The starting design is an antibody Fv that finds no well-defined position on its target, gas vesicle protein F (GvpF) from Haloferax mediterranei. All structures and outcomes described here are computed predictions, not laboratory measurements.

Target sequence: MSDNLYTYGVIEQEDIELEIDGVAGAERVYTVDYRTLSAVVSDIDTTDPERTDEDVQVHNTVLQHVLEYDGGRTVVPMSFGMAFKNGRTLKGVMRGARRALRSALNDIEGTVELGVKIITSSEGGVSHDAIRADIGDRLSELSINETENDLFSDRLVVNKSYLVARDRRDDFDAAIDTIEEEYGDELTVQYTGPWAPYNFVDIHIGADQQRGR

Starting design: VH: EVQLVESGGGLVKPGGSLRLSCAASGFTFSSYAMSWVRQTPEKRLEWVATISSGGSYTYFPDSVQGRFTISRDNAKNSLYLQMNSLRAEDTAVYYCARQTYYDFWSGYRAFDIWGQGTTVTVSS VL: DIVMTQTPLSLSVTPGQPASISCKSSQRLYHNYGENYLNWYLQKPGQSPQLLIYYVSKRFSGVPDRFSGSGSGTDFTLKISRVEAEDVGVYYCMQGIHRPYTFGGGTKVEIK

Here is the predicted structure of the unmutated complex.
Amino acid sequence: MSDNLYTYGVIEQEDIELEIDGVAGAERVYTVDYRTLSAVVSDIDTTDPERTDEDVQVHNTVLQHVLEYDGGRTVVPMSFGMAFKNGRTLKGVMRGARRALRSALNDIEGTVELGVKIITSSEGGVSHDAIRADIGDRLSELSINETENDLFSDRLVVNKSYLVARDRRDDFDAAIDTIEEEYGDELTVQYTGPWAPYNFVDIHIGADQQRGR
Amino acid sequence: EVQLVESGGGLVKPGGSLRLSCAASGFTFSSYAMSWVRQTPEKRLEWVATISSGGSYTYFPDSVQGRFTISRDNAKNSLYLQMNSLRAEDTAVYYCARQTYYDFWSGYRAFDIWGQGTTVTVSS
Amino acid sequence: DIVMTQTPLSLSVTPGQPASISCKSSQRLYHNYGENYLNWYLQKPGQSPQLLIYYVSKRFSGVPDRFSGSGSGTDFTLKISRVEAEDVGVYYCMQGIHRPYTFGGGTKVEIK
Repeated sequence: MSDNLYTYGVIEQEDIELEIDGVAGAERVYTVDYRTLSAVVSDIDTTDPERTDEDVQVHNTVLQHVLEYDGGRTVVPMSFGMAFKNGRTLKGVMRGARRALRSALNDIEGTVELGVKIITSSEGGVSHDAIRADIGDRLSELSINETENDLFSDRLVVNKSYLVARDRRDDFDAAIDTIEEEYGDELTVQYTGPWAPYNFVDIHIGADQQRGR
Repeated sequence: EVQLVESGGGLVKPGGSLRLSCAASGFTFSSYAMSWVRQTPEKRLEWVATISSGGSYTYFPDSVQGRFTISRDNAKNSLYLQMNSLRAEDTAVYYCARQTYYDFWSGYRAFDIWGQGTTVTVSS
Repeated sequence: DIVMTQTPLSLSVTPGQPASISCKSSQRLYHNYGENYLNWYLQKPGQSPQLLIYYVSKRFSGVPDRFSGSGSGTDFTLKISRVEAEDVGVYYCMQGIHRPYTFGGGTKVEIK
């Protein structure tokens, strides 16, 4: 029997126990406390889990569930593969990163990340610049912050992540619906989330802290 | 067969200008974002510029921003790099590179086809 | 800028032996909950770079199955299960998530 813990993310201290699928066939997700913080974890038989597409998806699904479970909470997401040989090792890593984790939780408090990708019809008559300006203005007004990803295709007029307060999320959803109605078949929208705000936290818990395996 | 052929390299004095060309064949050029990547004499690889498939969006690192311009002519299957205010540190082999076919939804990105390179030397 | 640090700087390998190359990024390479734009290239002597591995672990078309990639977050590895003479060259990792896109310094693989 191993004491290894696979870590999904960090939250404000809270007792959570969920009987849901976890990485590497785990059937339970729960919390390990360190002072005012809790790590969201599963039991795992190794400190070097294999990265598969299936387990990457499981990792993300767990984070999404914790983000929204029981009224929702602020979640600082961890990289896939962060596994520790026991609770003591995990708490040691949390201790070393405590200030950074606290700062990240404060920076993203009460928020989610929403992803938006929009492509145009090649036959549309409306200028791409006008479409970007219109949509950009409407969505930026409803967000706290945004990041822009590269536009590799001229048909790709929006490729952004938005940091959105939970109490503005319905307004953001409605804006997306209105954009789809107004533009009709001239646009195709991919709207994703909610996610833990990956693109809005600057946390590095590197391999050095993971060496405890 | 898929091919990228660079041309326009040569010797130029600091402060000078040079224009590189890349001729594409064997694929639908207008469907791909294109990049320039350079290899220094120390064998370091450095990304230099990217242009979107239709040419509307361009991206540069700070080291060349404002000095280099990337453009394309999809009717001629050609990619260009205009280099102005050249410096000694711009000395490199310049490669034209195709970004992998971009799936808007999956985010798959890499440089899957490279040309043979053209040498630019910036020296007094 | 994201710094990509490769180790070792060079390898000398007996044919048929395994080889392993490490690439470490100065910050995590996430995109959309774990999608990574971490690539591996091989530049054979006198040639331009060629794509070997994309998305951390996916082999590009025509790449032999003796090449495998792994890793996540900041730590990535390219393995060659049995090195052959045609595998000689310089191997580079690359991140394509955060501008400027950056390459590792290279690892030279030789046959001894």

Numbering runs sequentially along each chain, with VH and VL marking the antibody's residues.

## Mutant 1: CDR-H2 and CDR-L2

VH G54->K + VL F60->D introduces charges at positions with no assignable contacts. No change is expected: the Fv still lacks a reliable pose, and the starting design remains the current lead.

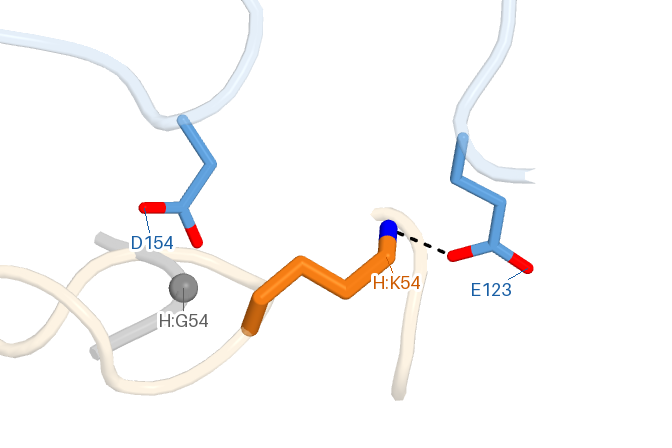
VH G54->K is shown with target E123 and D154, with the old side chain gray, the new one orange and target residues blue. Here and below, any dashes link polar atoms that lie close in one sampled model; the text counts only contacts that most of the models share.

## Mutant 2: CDR-L1

VL Y33->I replaces an aromatic residue, so far without a defined partner, with a branched aliphatic one. The modelled interface stays just as poor and uncertain, and the mutation is dropped.

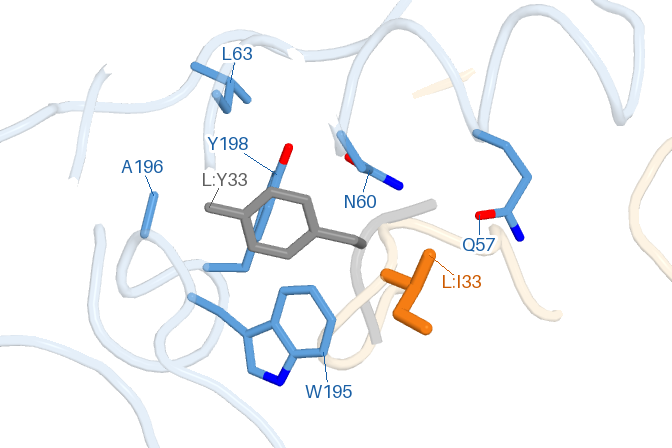
VL Y33->I is shown with target Q57, N60, L63, W195, A196 and Y198.

## Mutant 3: CDR-H1 and CDR-H3

VH S31->K + VH G107->D exchanges two small residues, neither with a known contact, for charged ones. The modelled interface improves greatly, making this the current lead.

The Fv now has a defined pose, with VH D107 against target F152, while VH K31 has no consistent partner. Replacing glycine may steady CDR-H3 as well as add contact surface, but neither mutation is tested alone.

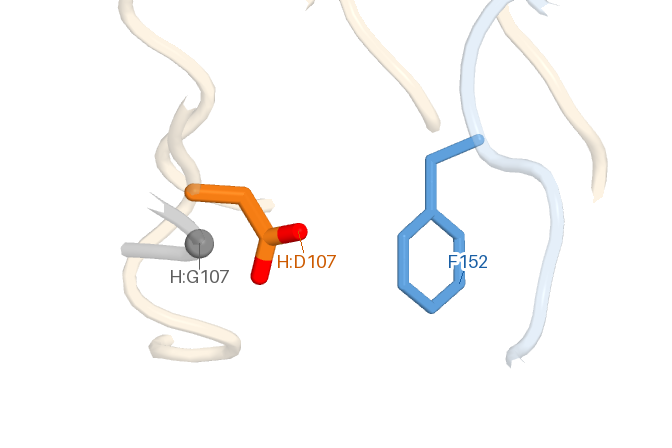
VH G107->D is shown with target F152.

## Mutant 4: CDR-H2, CDR-L1 and CDR-L3

This mutant is VH S52->M + VH S53->F + VL Y33->F + VL R99->N. Beforehand, VH S52 touches target F152 and hydrogen-bonds to target D154, and VH S53 shares a backbone hydrogen bond with target F152. VL Y33 lies against target E113, W195 and Y198, while VL R99 forms a salt bridge with target D150.

The combination is expected to hurt badly and is discarded. No reliable pose survives. Crowding in CDR-H2, loss of the salt bridge and removal of the tyrosine hydroxyl could each contribute.

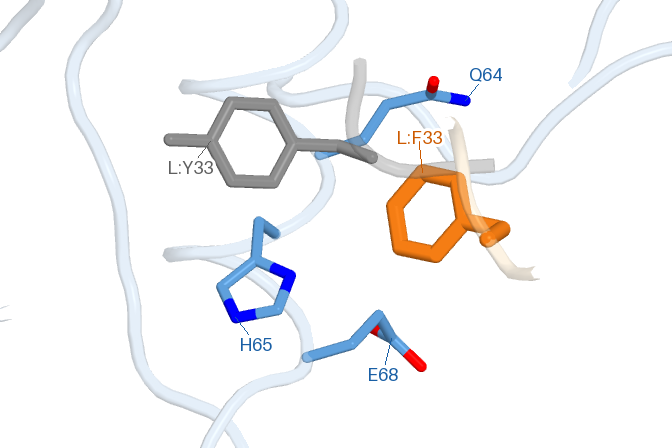
VL Y33->F is shown with target Q64, H65 and E68, with the old binder laid onto the new pose.

## Mutant 5: CDR-H3, CDR-L2 and CDR-L3

In VH Q99->H + VH Y108->H + VH I113->V + VL F60->A + VL I97->T, the only original residue with a steady contact is VH Q99, against target F152. The modelled interface improves, and all five mutations are kept.

Both histidines meet target F152. Hydrogen bonds appear from the VH S53 backbone to target D154 and from VH D107 to target N159, although VH Y57 leaves target R132. Fuller enclosure of the phenyl ring is a plausible cause, but the individual contributions are unresolved.

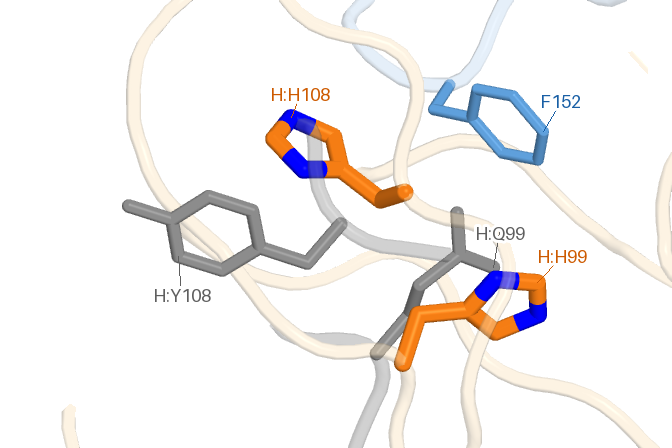
VH Q99->H + VH Y108->H is shown with target F152.

## Mutant 6: CDR-L1

VL Y30->E + VL H31->N replaces a tyrosine resting on target Y198 and a histidine without a regular partner. The modelled interface deteriorates sharply, so the current lead stands.

VL E30 makes a backbone hydrogen bond with target Y198, which VL N31 only grazes. The pose shifts, separating VH W105 from target K117 and breaking the bond from VH S53 to target D154. A carboxylate is probably a poor substitute for aromatic packing here, though either mutation could be responsible.

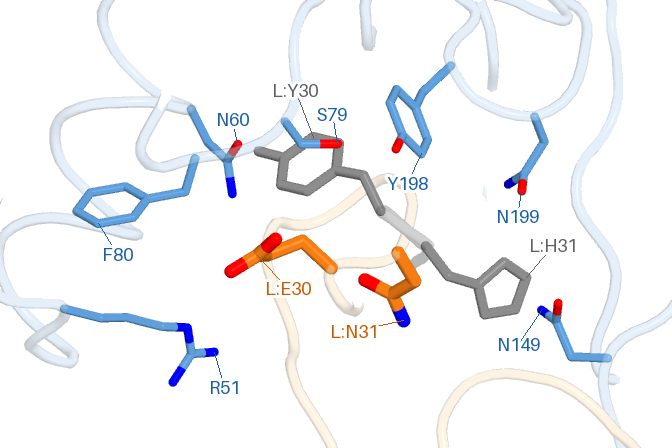
VL Y30->E + VL H31->N is shown with target R51, N60, S79, F80, N149, Y198 and N199.

## Mutant 7: CDR-H1 and CDR-L1

Before VH S35->H + VL G34->N, the serine has no lasting contact and the glycine makes a backbone hydrogen bond to target R51. The pair is expected to help and joins the current lead.

VL N34 keeps that bond, adds others to target H59, N60, Y198 and the F80 backbone, and nestles against target S79 and F80. VH H35 merely brushes target F152. Elsewhere, VH Y102 reaches target S153 and L156, while VH W105 leaves target K117 and I119. An amide both donates and accepts hydrogen bonds, which probably suits this polar site, although the histidine may also contribute.

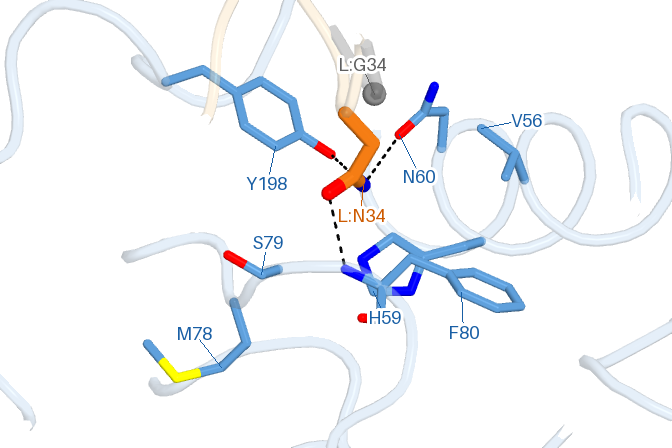
VL G34->N is shown with target V56, H59, N60, M78, S79, F80 and Y198.

## Mutant 8: CDR-H3 and CDR-L1

The mutations are VH S106->K + VL R28->H + VL N32->S. Originally, VH S106 has no steady partner, VL R28 skims the target around M78 and I203, and VL N32 hydrogen-bonds to target S161 and N199.

The modelled interface is about as good as before, and the set is not retained. VH K106 forms a salt bridge with target D53 and VL H28 meets target H204, but VL S32 keeps only the bond to target N199. Gains and losses may cancel.

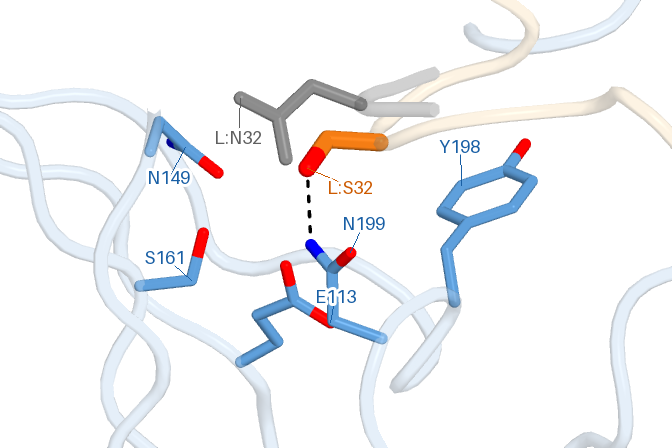
VL N32->S is shown with target E113, N149, S161, Y198 and N199.

## Mutant 9: VH framework and CDR-L1

VH Q65->K + VL N36->D alters a glutamine with no stable contact and an asparagine in faint contact with target R51. Little change is expected, leaving the current lead in place.

VL D36 forms a salt bridge with target R51, while VH K65 remains unengaged. The cost of stripping water from the paired charges may offset their attraction.

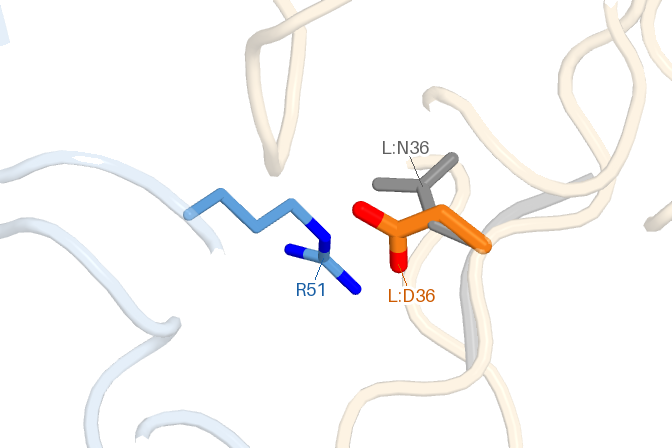
VL N36->D is shown with target R51.

## Mutant 10: CDR-H3, CDR-L1 and CDR-L3

VH D107->E + VL N36->D + VL G96->A changes the aspartate against target F152, the asparagine near target R51 and a glycine without steady contacts. The modelled interface holds roughly level, and none is adopted.

The salt bridge to target R51 returns, VH E107 only skirts target K117, F152 and N159, and VL A96 gains no partner. Looser packing may balance any electrostatic gain.

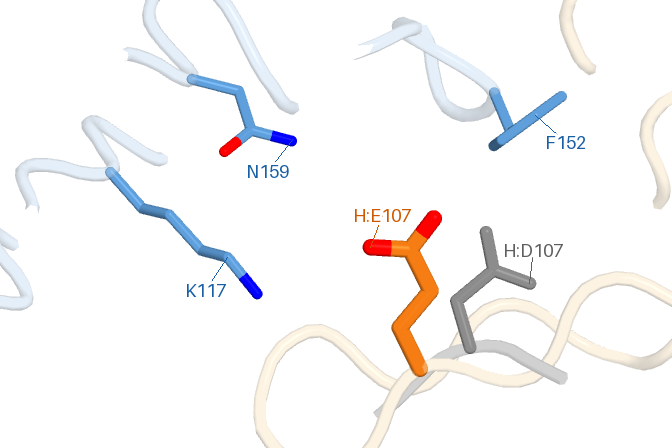
VH D107->E is shown with target K117, F152 and N159.

## Mutant 11: CDR-H3 and CDR-L1

VH S106->K + VL N32->S + VL N36->D revisits the unengaged serine, the asparagine bonded to target S161 and N199, and the asparagine beside target R51. The set is expected neither to help nor to hurt appreciably, so the current lead stays.

Salt bridges form to both target D53 and R51, while VL S32 lacks the bond to target S161. Again, extra charge pairs seem to bring little net benefit.

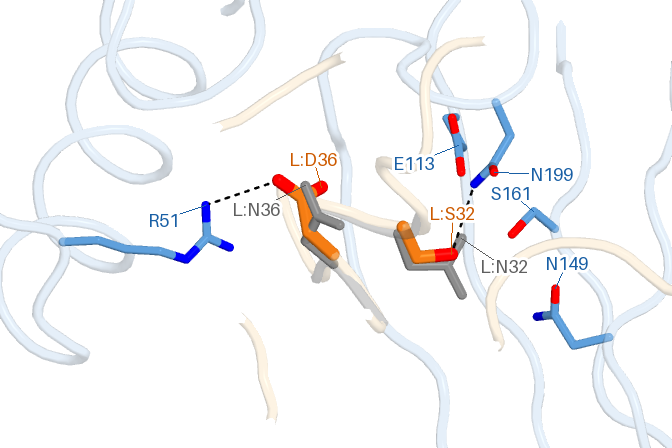
VL N32->S + VL N36->D is shown with target R51, E113, N149, S161 and N199.

## Mutant 12: CDR-H3

VH D107->E alone lengthens the side chain lying against target F152. The quality of the modelled interface is essentially unchanged, and aspartate is retained. Glutamate makes only glancing contact with the ring, while VL gains contacts with target V201, H204 and A207. The position apparently tolerates either acid.

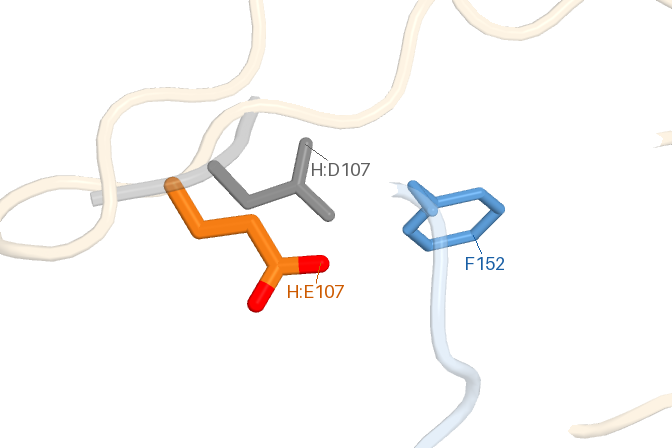
VH D107->E is shown with target F152.

## Mutant 13: CDR-H3 and CDR-L1

VH W105->H + VL R28->F replaces a tryptophan against target Q190 and an arginine loosely touching target P77, M78, S79, V201 and I203. The modelled interface improves slightly, and both mutations are carried forward.

VL F28 settles against target S79, G206 and A207, whereas VH H105 scarcely reaches target Q190. A flat ring may fit these small residues better than flexible arginine does, though the two mutations' effects cannot be separated.

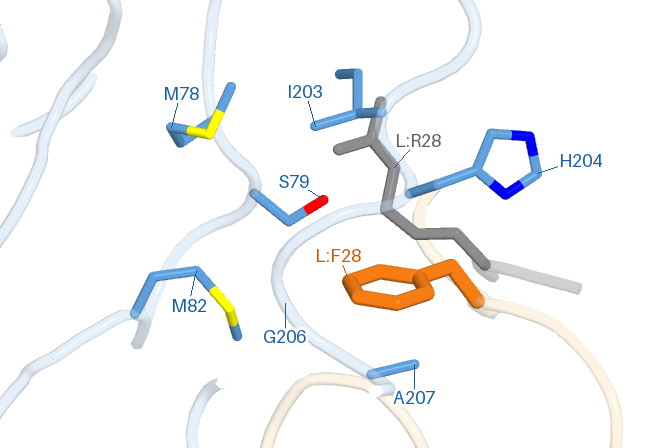
VL R28->F is shown with target M78, S79, M82, I203, H204, G206 and A207.

## Mutant 14: CDR-H1

VH H35->Y enlarges a residue that lightly touches target F152. This is expected to hurt, and histidine stays.

Tyrosine's contact with the ring is equally marginal. Meanwhile, VH R109 loses its salt bridge to target D150, and backbone hydrogen bonds from VH S53 to target D154 and from VH F104 to target K117 disappear. The larger ring probably displaces neighbouring loops.

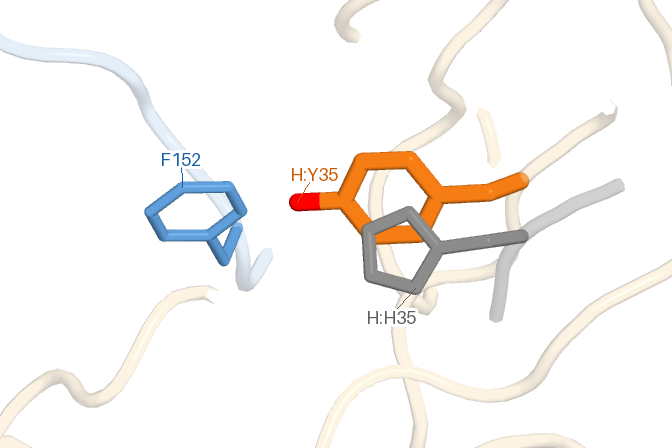
VH H35->Y is shown with target F152.

## The resulting design and what GvpF wants

Mutant 13 is the best overall, with a confidently predicted interface that is far better than the start. It carries VH S31->K + S35->H + Q99->H + W105->H + G107->D + Y108->H + I113->V and VL R28->F + G34->N + F60->A + I97->T.

Final design: VH: EVQLVESGGGLVKPGGSLRLSCAASGFTFSKYAMHWVRQTPEKRLEWVATISSGGSYTYFPDSVQGRFTISRDNAKNSLYLQMNSLRAEDTAVYYCARHTYYDFHSDHRAFDVWGQGTTVTVSS VL: DIVMTQTPLSLSVTPGQPASISCKSSQFLYHNYNENYLNWYLQKPGQSPQLLIYYVSKRASGVPDRFSGSGSGTDFTLKISRVEAEDVGVYYCMQGTHRPYTFGGGTKVEIK

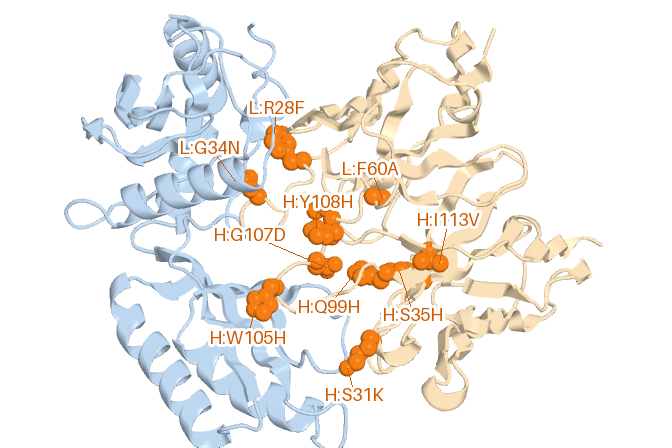
The whole final complex is shown with the target pale blue, the binder pale orange and side chains that differ from the start as orange spheres.

The predictions favor a binder that holds two regions. At the target's D150–L156 loop, VH A33, T50, H99, D107 and R109 surround target F152, and aromatic VH Y57, Y102 and F104 cover the adjoining residues. Small serines and glycines at VH 52–56 offer hydrogen bonds to target D154, while VH R109 and VL R99 pair with target D150.

In the second region, the favored CDR-L1 has an amide at VL 34 to bond with target H59, N60, F80 and Y198. Aromatic rings at VL 28 and 30 meet target S79, and another at VL 33 lies against target W195 and Y198.

The predictions disfavor tyrosine at VH 35. Combined mutations also caution against bulk at VH 52 and 53, an acid at VL 30 and loss of VL R99. Additional salt bridges to target R51 or D53 show no expected net advantage, so the predictions favor preserving the fit around target F152 and the hydrogen bonds of CDR-L1.